Designing a minibinder against bacterial ribonuclease P protein

The target is the protein component of bacterial ribonuclease P, the enzyme that trims the 5′ ends of precursor transfer RNAs. The binder is an 82-residue miniprotein.

Target sequence: MKSAPRPDRILPSRESYAFPKSLRLLKRAEFVNLKSSRRRFHTDHFILVFKSNELGTQRLGLSVSKRTGSAVRRNRMKRLLRECFRLHRPEFPAGCDTLIIGKRFEPCINLRLVEQEIESIIVSAQ

Starting binder sequence: MAEGLSKKEFGRLLKLILSEFLGDALPPNDEHTFIKDGKKSRQSFSYDENGEAVFPPDFDFDYVYEFMRDNFPDKMEELRRQ

In silico complex, binder last:
Amino acid sequence: MKSAPRPDRILPSRESYAFPKSLRLLKRAEFVNLKSSRRRFHTDHFILVFKSNELGTQRLGLSVSKRTGSAVRRNRMKRLLRECFRLHRPEFPAGCDTLIIGKRFEPCINLRLVEQEIESIIVSAQ
Amino acid sequence: MAEGLSKKEFGRLLKLILSEFLGDALPPNDEHTFIKDGKKSRQSFSYDENGEAVFPPDFDFDYVYEFMRDNFPDKMEELRRQ
């Protein structure tokens, strides 16, 4: 006899809270292909490029230059960018891979700053 | 351009700075949208078969120079010393 699952113990799936591998650009060739894109969007801290894919979903690639800072700073920037993508995924171009290149770090960088700059790029790309 | 850079020198400067983040690939045409303080500026240029930058007549050299200076101040100063 299968026991009924408890509704209040059900945690959201990894796709609801985490950044699953299906949404990540993992192959070097995919990064190289995106970096050769002809349309680039620059803000104070980021460069974004978008490219249609044949997957019917959005994926995210992150490239944070070693010139932006220490490994700790680069990892913090990556975490903020992944959180921004996860929270605002419907606003990113549908059916596209998005590459976000971190070019400059500020010690006070936070999610609000990231969201403001990324949203400005997404609006400009429409 | 403020510091007396020729168009050719400016194109090489752009290539050096952008390749650091975008790699060594030179697409036939580059469209760049710069967004600062809620303002948007679309600037396009290309590289010819010899790798030299070709700028359209309406390219805003002062704007792009200032954007690059503001975003890469140490790099711009280093390159000017050479």

The site includes a target strand running from Arg39 to His42 and the nonpolar side chains of Ile47, Val49 and Ile101. Around them lie the basic Lys35, Arg38, Arg67 and Lys103, the acidic Asp44, and a helix bearing Ser120, Ile121 and Ser124.

Every structure and every change in binding described here is computed, and none is measured. Each variant makes one swap in the binder and is compared with the current lead, which at first is the starting design.

1. What does Leu22Ser, in the binder's first helix, do to the starting design? Result: predicted binding is far weaker. Leu22 rests against the target's Arg40, whereas the serine variant cannot be placed on the target with confidence. A small polar side chain probably gives up nonpolar contact that this spot needs. The starting design remains the current lead.

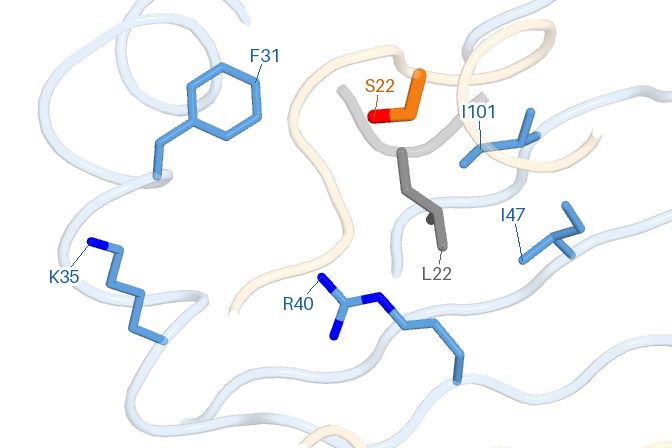
Leu22Ser near the target's Lys35, Arg40, Ile47 and Ile101, with the old side chain in gray, the new in orange and target residues in blue. These views use one predicted model apiece and draw its polar contacts as dashes; some don't hold up in repeat predictions, and the text doesn't count them.

2. How does Glu20Asp, in the same helix, fare? Result: it gives weaker predicted binding. Glu20 lies against the target's Arg67 and forms a salt bridge with it. Aspartate keeps the charge but is one carbon shorter, so reach may be the problem, though the variant has no dependable modelled position in which to check this. Glu20 stays.

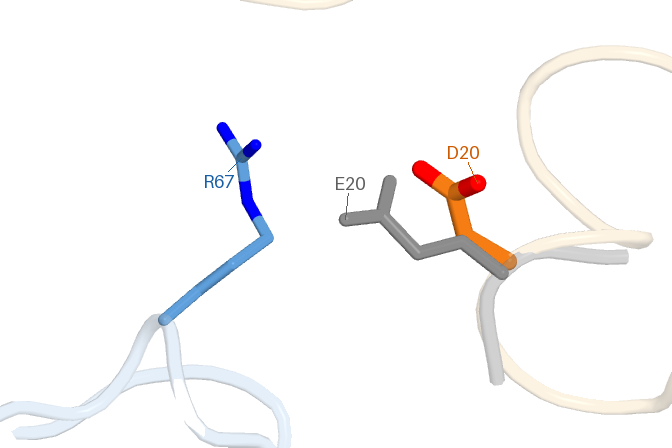
Glu20Asp beside the target's Arg67.

3. What happens with His32Tyr, on the binder's first strand? Result: predicted binding becomes much weaker. His32 touches the target's Arg40 and His42 and hydrogen-bonds to the latter. Tyrosine is longer and lacks the ring nitrogens, so it may be unable to reproduce that fit. The variant's placement is uncertain, and histidine is retained.

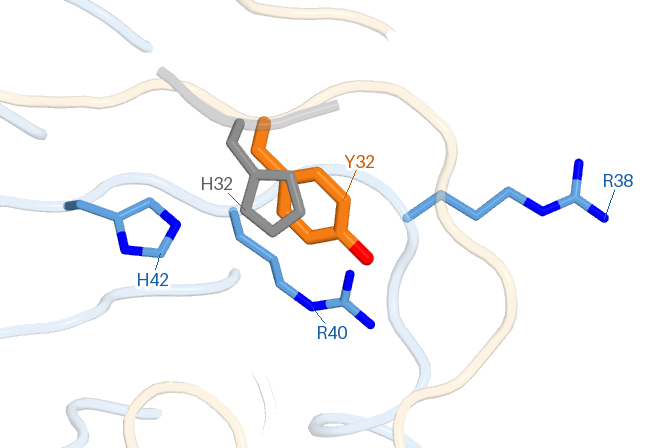
His32Tyr, with the variant overlaid on the earlier design's pose, near the target's Arg38, Arg40 and His42.

4. What comes of Phe72Tyr, in the loop after the binder's second helix? Result: predicted binding is stronger. Phe72 leans on the target's Lys103, and tyrosine keeps that contact while adding a hydrogen bond to the lysine, a plausible source of the gain. Elsewhere, the binder's Leu22 reaches the target's Ile101 and its Ile35 meets Thr43, although its Asp37 comes near the like-charged Asp44. This variant becomes the current lead.

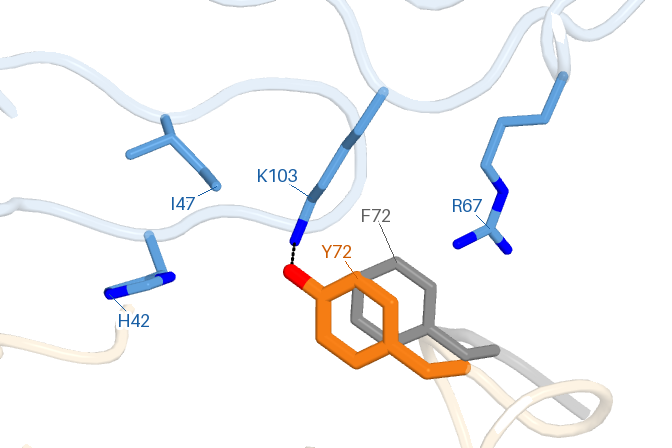
Phe72Tyr among the target's His42, Ile47, Arg67 and Lys103.

5. What does the same chemical swap do on the first strand, as Phe34Tyr? Result: here predicted binding is far weaker. Phe34 sits against the target's His42, and with tyrosine no reliable arrangement of the complex emerges. The hydroxyl may lack room or a partner, but the contacts do not settle this. Phe34 is kept.

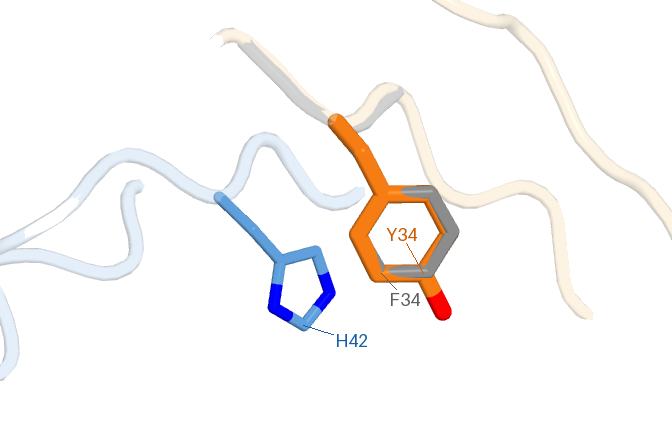
Phe34Tyr next to the target's His42.

6. Back in the first helix, what is the effect of Leu22Phe? Result: the swap makes predicted binding far stronger. Leucine touches the target's Arg40 and Ile101. Phenylalanine keeps both and extends to Lys35, Ile47 and Val49. Taken with the serine variant, this suggests a hydrophobic pocket that rewards fuller occupation, lined partly by the carbon stretches of lysine and arginine. The current lead now carries Leu22Phe/Phe72Tyr.

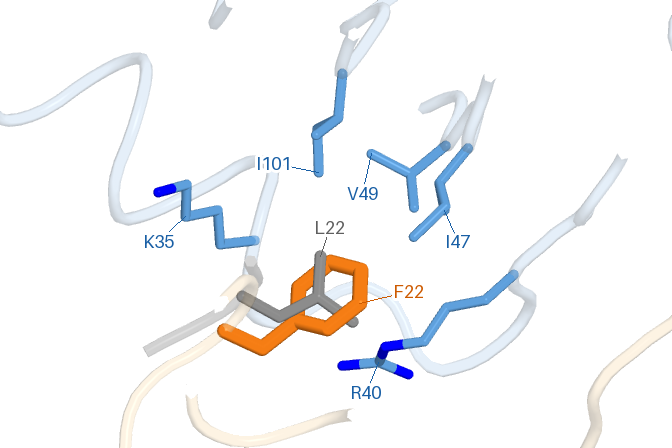
Leu22Phe with the target's Lys35, Arg40, Ile47, Val49 and Ile101.

7. How does Lys75Arg, in the binder's third helix, compare? Result: much weaker binding is predicted. Lys75 only grazes the target's Arg67, while arginine presses against it, bringing positive charges together. The binder's His32 gains a hydrogen bond to the target's Arg40, but its Phe21 loses Arg67, and its Glu31 loses a backbone bond to Arg38 and a salt bridge to Arg39. Repulsion is a likely cause, and lysine stays.

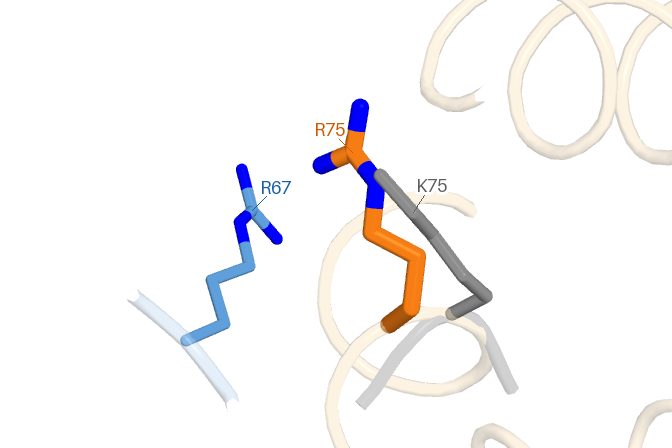
Lys75Arg beside the target's Arg67.

8. What follows from Tyr72Arg in the binder's loop? Result: predicted binding turns far weaker. Tyr72 lies against the target's Arg67 and Lys103 and hydrogen-bonds to the lysine, whereas arginine holds no lasting contact. A positive side chain is presumably unwelcome between these basic residues. Other contacts shift too, including loss of the salt bridge from the binder's Lys36 to the target's Asp44. The current lead is unchanged.

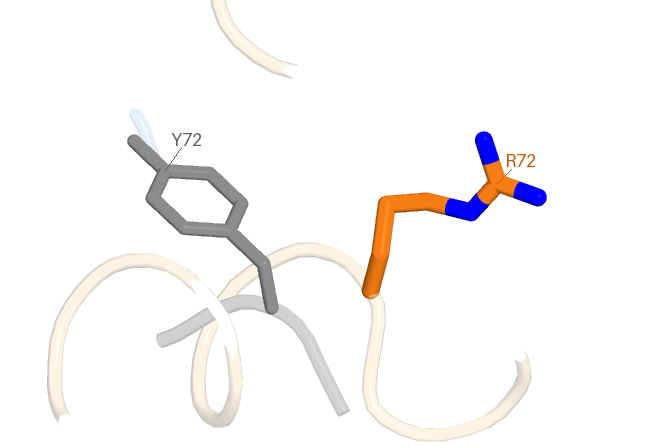
Tyr72Arg, with the old binder overlaid on the new pose and no target residue near enough to be drawn.

9. And what about Tyr72Ser at that position? Result: this variant is also far weaker in predicted binding. Serine merely brushes the target's Arg67 and loses Lys103, while the binder's Glu31 loses its bonds to the target's Arg38, Arg39 and Arg40. A hydroxyl alone seems insufficient: the ring probably supplies both contact surface and the reach to deliver it. Tyr72 is carried forward.

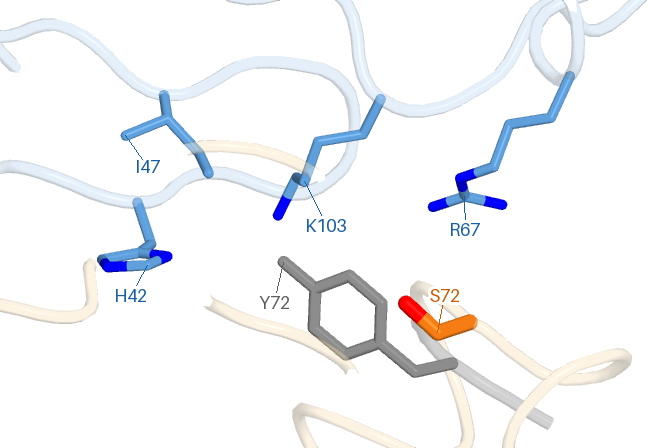
Tyr72Ser among the target's His42, Ile47, Arg67 and Lys103.

10. What does Phe21Asp do in the first helix? Result: it leaves predicted binding much weaker. Phe21 nestles among the target's Ile47, Arg67, Ile101 and Lys103, with a backbone hydrogen bond to Lys35. Aspartate retains Ile47 and forms a salt bridge with Arg67, but the other contacts go, as does the bridge from the binder's Asp74 to that arginine. Charge pairing apparently cannot replace the ring's broad contact, so Phe21 remains.

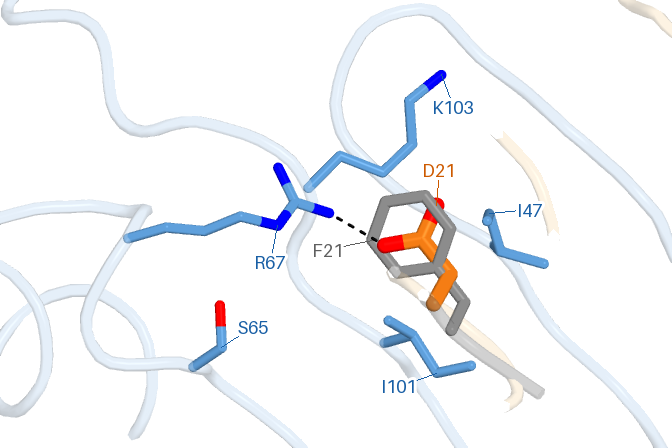
Phe21Asp with the target's Ile47, Ser65, Arg67, Ile101 and Lys103.

11. How does the first strand respond to Lys36Leu? Result: predicted binding is far weaker. Lys36 forms a salt bridge with the target's Asp44, and leucine finds no steady partner. The binder's Ile35 also leaves the target's Ser120, though the binder's Lys40 gains a hydrogen bond to Ser124. The charge pair likely secures this end of the strand, and Lys36 is kept.

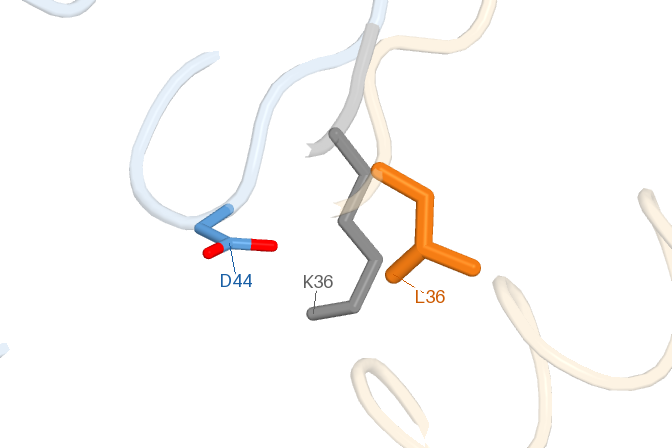
Lys36Leu near the target's Asp44.

12. Near the start of that strand, what comes of Asp30Ser? Result: stronger binding is predicted. Asp30 pairs with the target's Arg40 in the starting design, but in the current lead it only skims Arg38, as does serine. The new contacts arise at the binder's Ala25, which meets the target's Lys35 and makes a backbone hydrogen bond to Arg40. The benefit may therefore be indirect, through a settling of that loop. Ser30 joins the current lead.

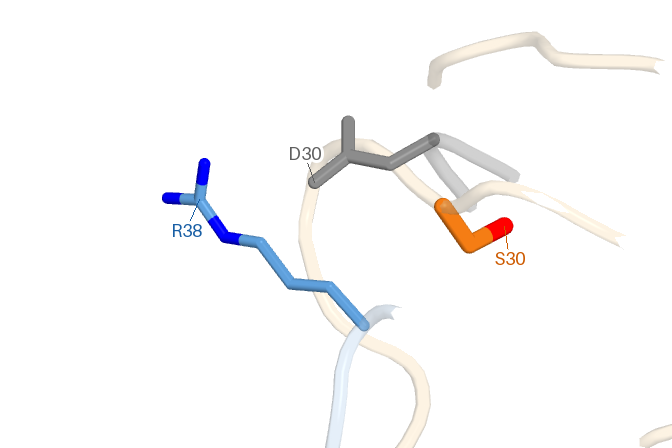
Asp30Ser beside the target's Arg38.

13. What happens one residue earlier, with Asn29Ile? Result: predicted binding is about the same. Asparagine hardly reaches the target's Arg38, while isoleucine lies against it. The added contact brings no clear benefit, perhaps because it falls at the rim of the site. The current lead keeps Asn29.

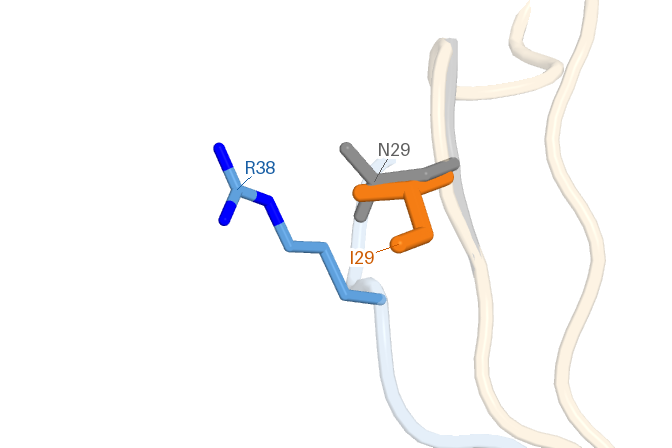
Asn29Ile beside the target's Arg38.

14. How does Phe21Glu fare in the first helix? Result: the variant shows far weaker predicted binding. Glutamate keeps the backbone bond to the target's Lys35 and touches Ile47 and Ile101, but gives up the ring's contacts with Ser65, Arg67 and Lys103. The hydrogen bond from the binder's Tyr72 to Lys103 is among other losses. As with aspartate, a carboxylate appears ill suited to this partly nonpolar surface, and Phe21 stays.

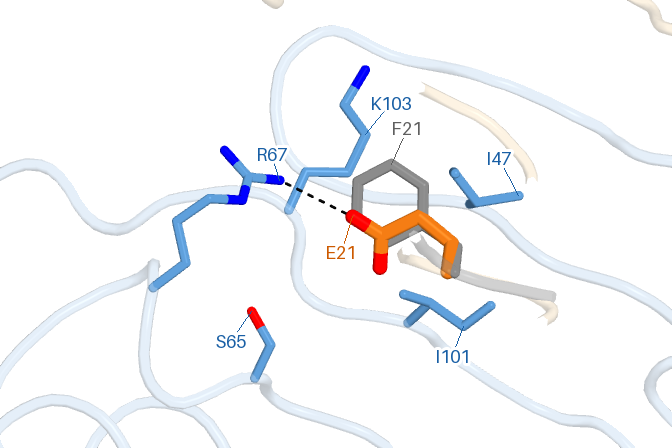
Phe21Glu with the target's Ile47, Ser65, Arg67, Ile101 and Lys103.

15. What does Lys75Arg do now that Ser30 is present? Result: predicted binding is weaker, by less than before. Where lysine scarcely meets the target's Arg67, arginine again puts positive charge close to it. The binder's Asp74 loses its salt bridge to Arg67, and its Arg42 loses a hydrogen bond to the backbone of the target's Ser124. Repulsion would fit both variants, and Lys75 is retained.

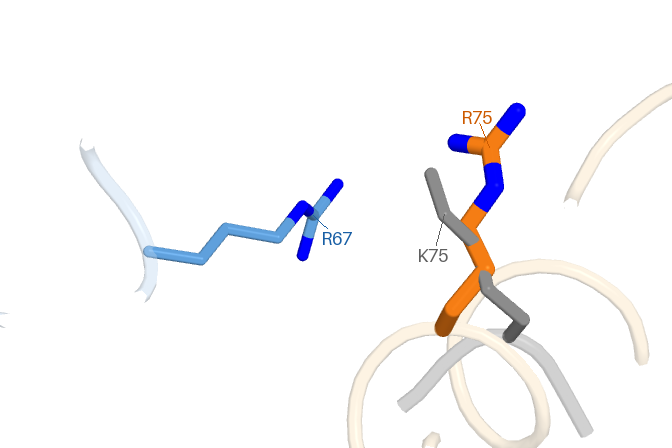
Lys75Arg near the target's Arg67.

16. In the middle of the first strand, what is the effect of Thr33Gln? Result: predicted binding comes out far weaker. Both residues make backbone hydrogen bonds with the target's Arg40 and His42 and touch Phe41, so local contacts do not explain it. Elsewhere, the binder's Ala25, His32 and Lys36 lose contacts with the target's Lys35, His42 and Asp44, respectively. Threonine's branched side chain favors a strand shape and may steady its neighbors. It stays.

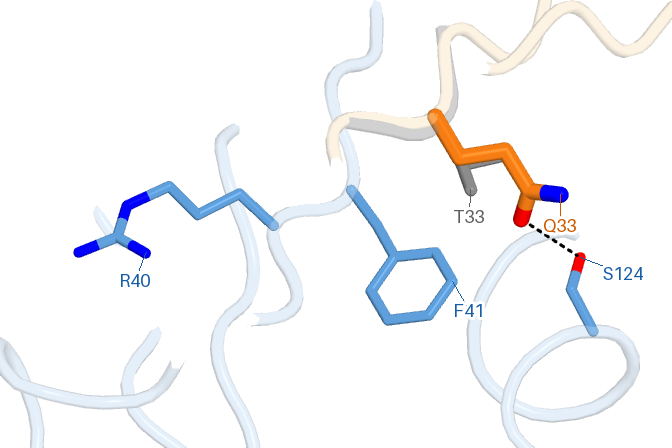
Thr33Gln with the target's Arg40, Phe41 and Ser124.

17. What does Ala25Ser do in the loop after the first helix? Result: predicted binding is essentially unchanged. Serine, like alanine, touches the target's Lys35 and makes a backbone hydrogen bond to Arg40, while the binder's Arg42 loses its bond to the target's Ser124. Either small side chain seems to fit, and the current lead keeps Ala25.

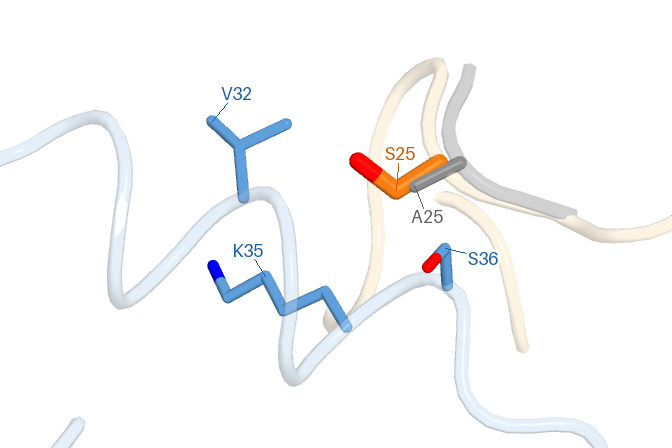
Ala25Ser near the target's Val32, Lys35 and Ser36.

The best design overall is Leu22Phe/Asp30Ser/Phe72Tyr. Its predicted binding is far stronger than that of the starting design, and its interface is modelled with confidence.

Final binder sequence: MAEGLSKKEFGRLLKLILSEFFGDALPPNSEHTFIKDGKKSRQSFSYDENGEAVFPPDFDFDYVYEFMRDNYPDKMEELRRQ

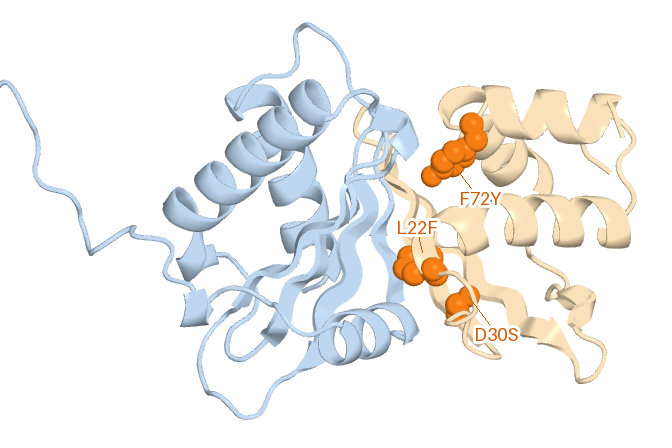
The whole final complex, with the target in pale blue, the binder in pale orange and the side chains that differ from the start as orange spheres.

So what does this target want from a binder? The predictions favor aromatic rings at binder positions 21 and 22, covering the target's Ile47, Val49 and Ile101 and the basic side chains around them. At binder position 72 they favor tyrosine, which can both lie against the target's Lys103 and hydrogen-bond to it.

They also favor a strand whose backbone pairs with the target's Arg38, Arg40 and His42 through binder positions 31, 33 and 35. Along that strand, His32, Thr33 and Phe34 are each preferred to the alternative tried, and Lys36 supplies a positive partner for the target's Asp44. Serine is preferred to aspartate at binder position 30, and glutamate to aspartate at 20, while positions 25 and 29 tolerate the swaps tried.

The predictions argue against serine at binder positions 22 and 72, against arginine at 72 or 75 near the target's Arg67, and against acidic residues at 21. Basic as this site is, the modelled complexes favor covering its nonpolar patch with rings over trading a ring for a negative charge.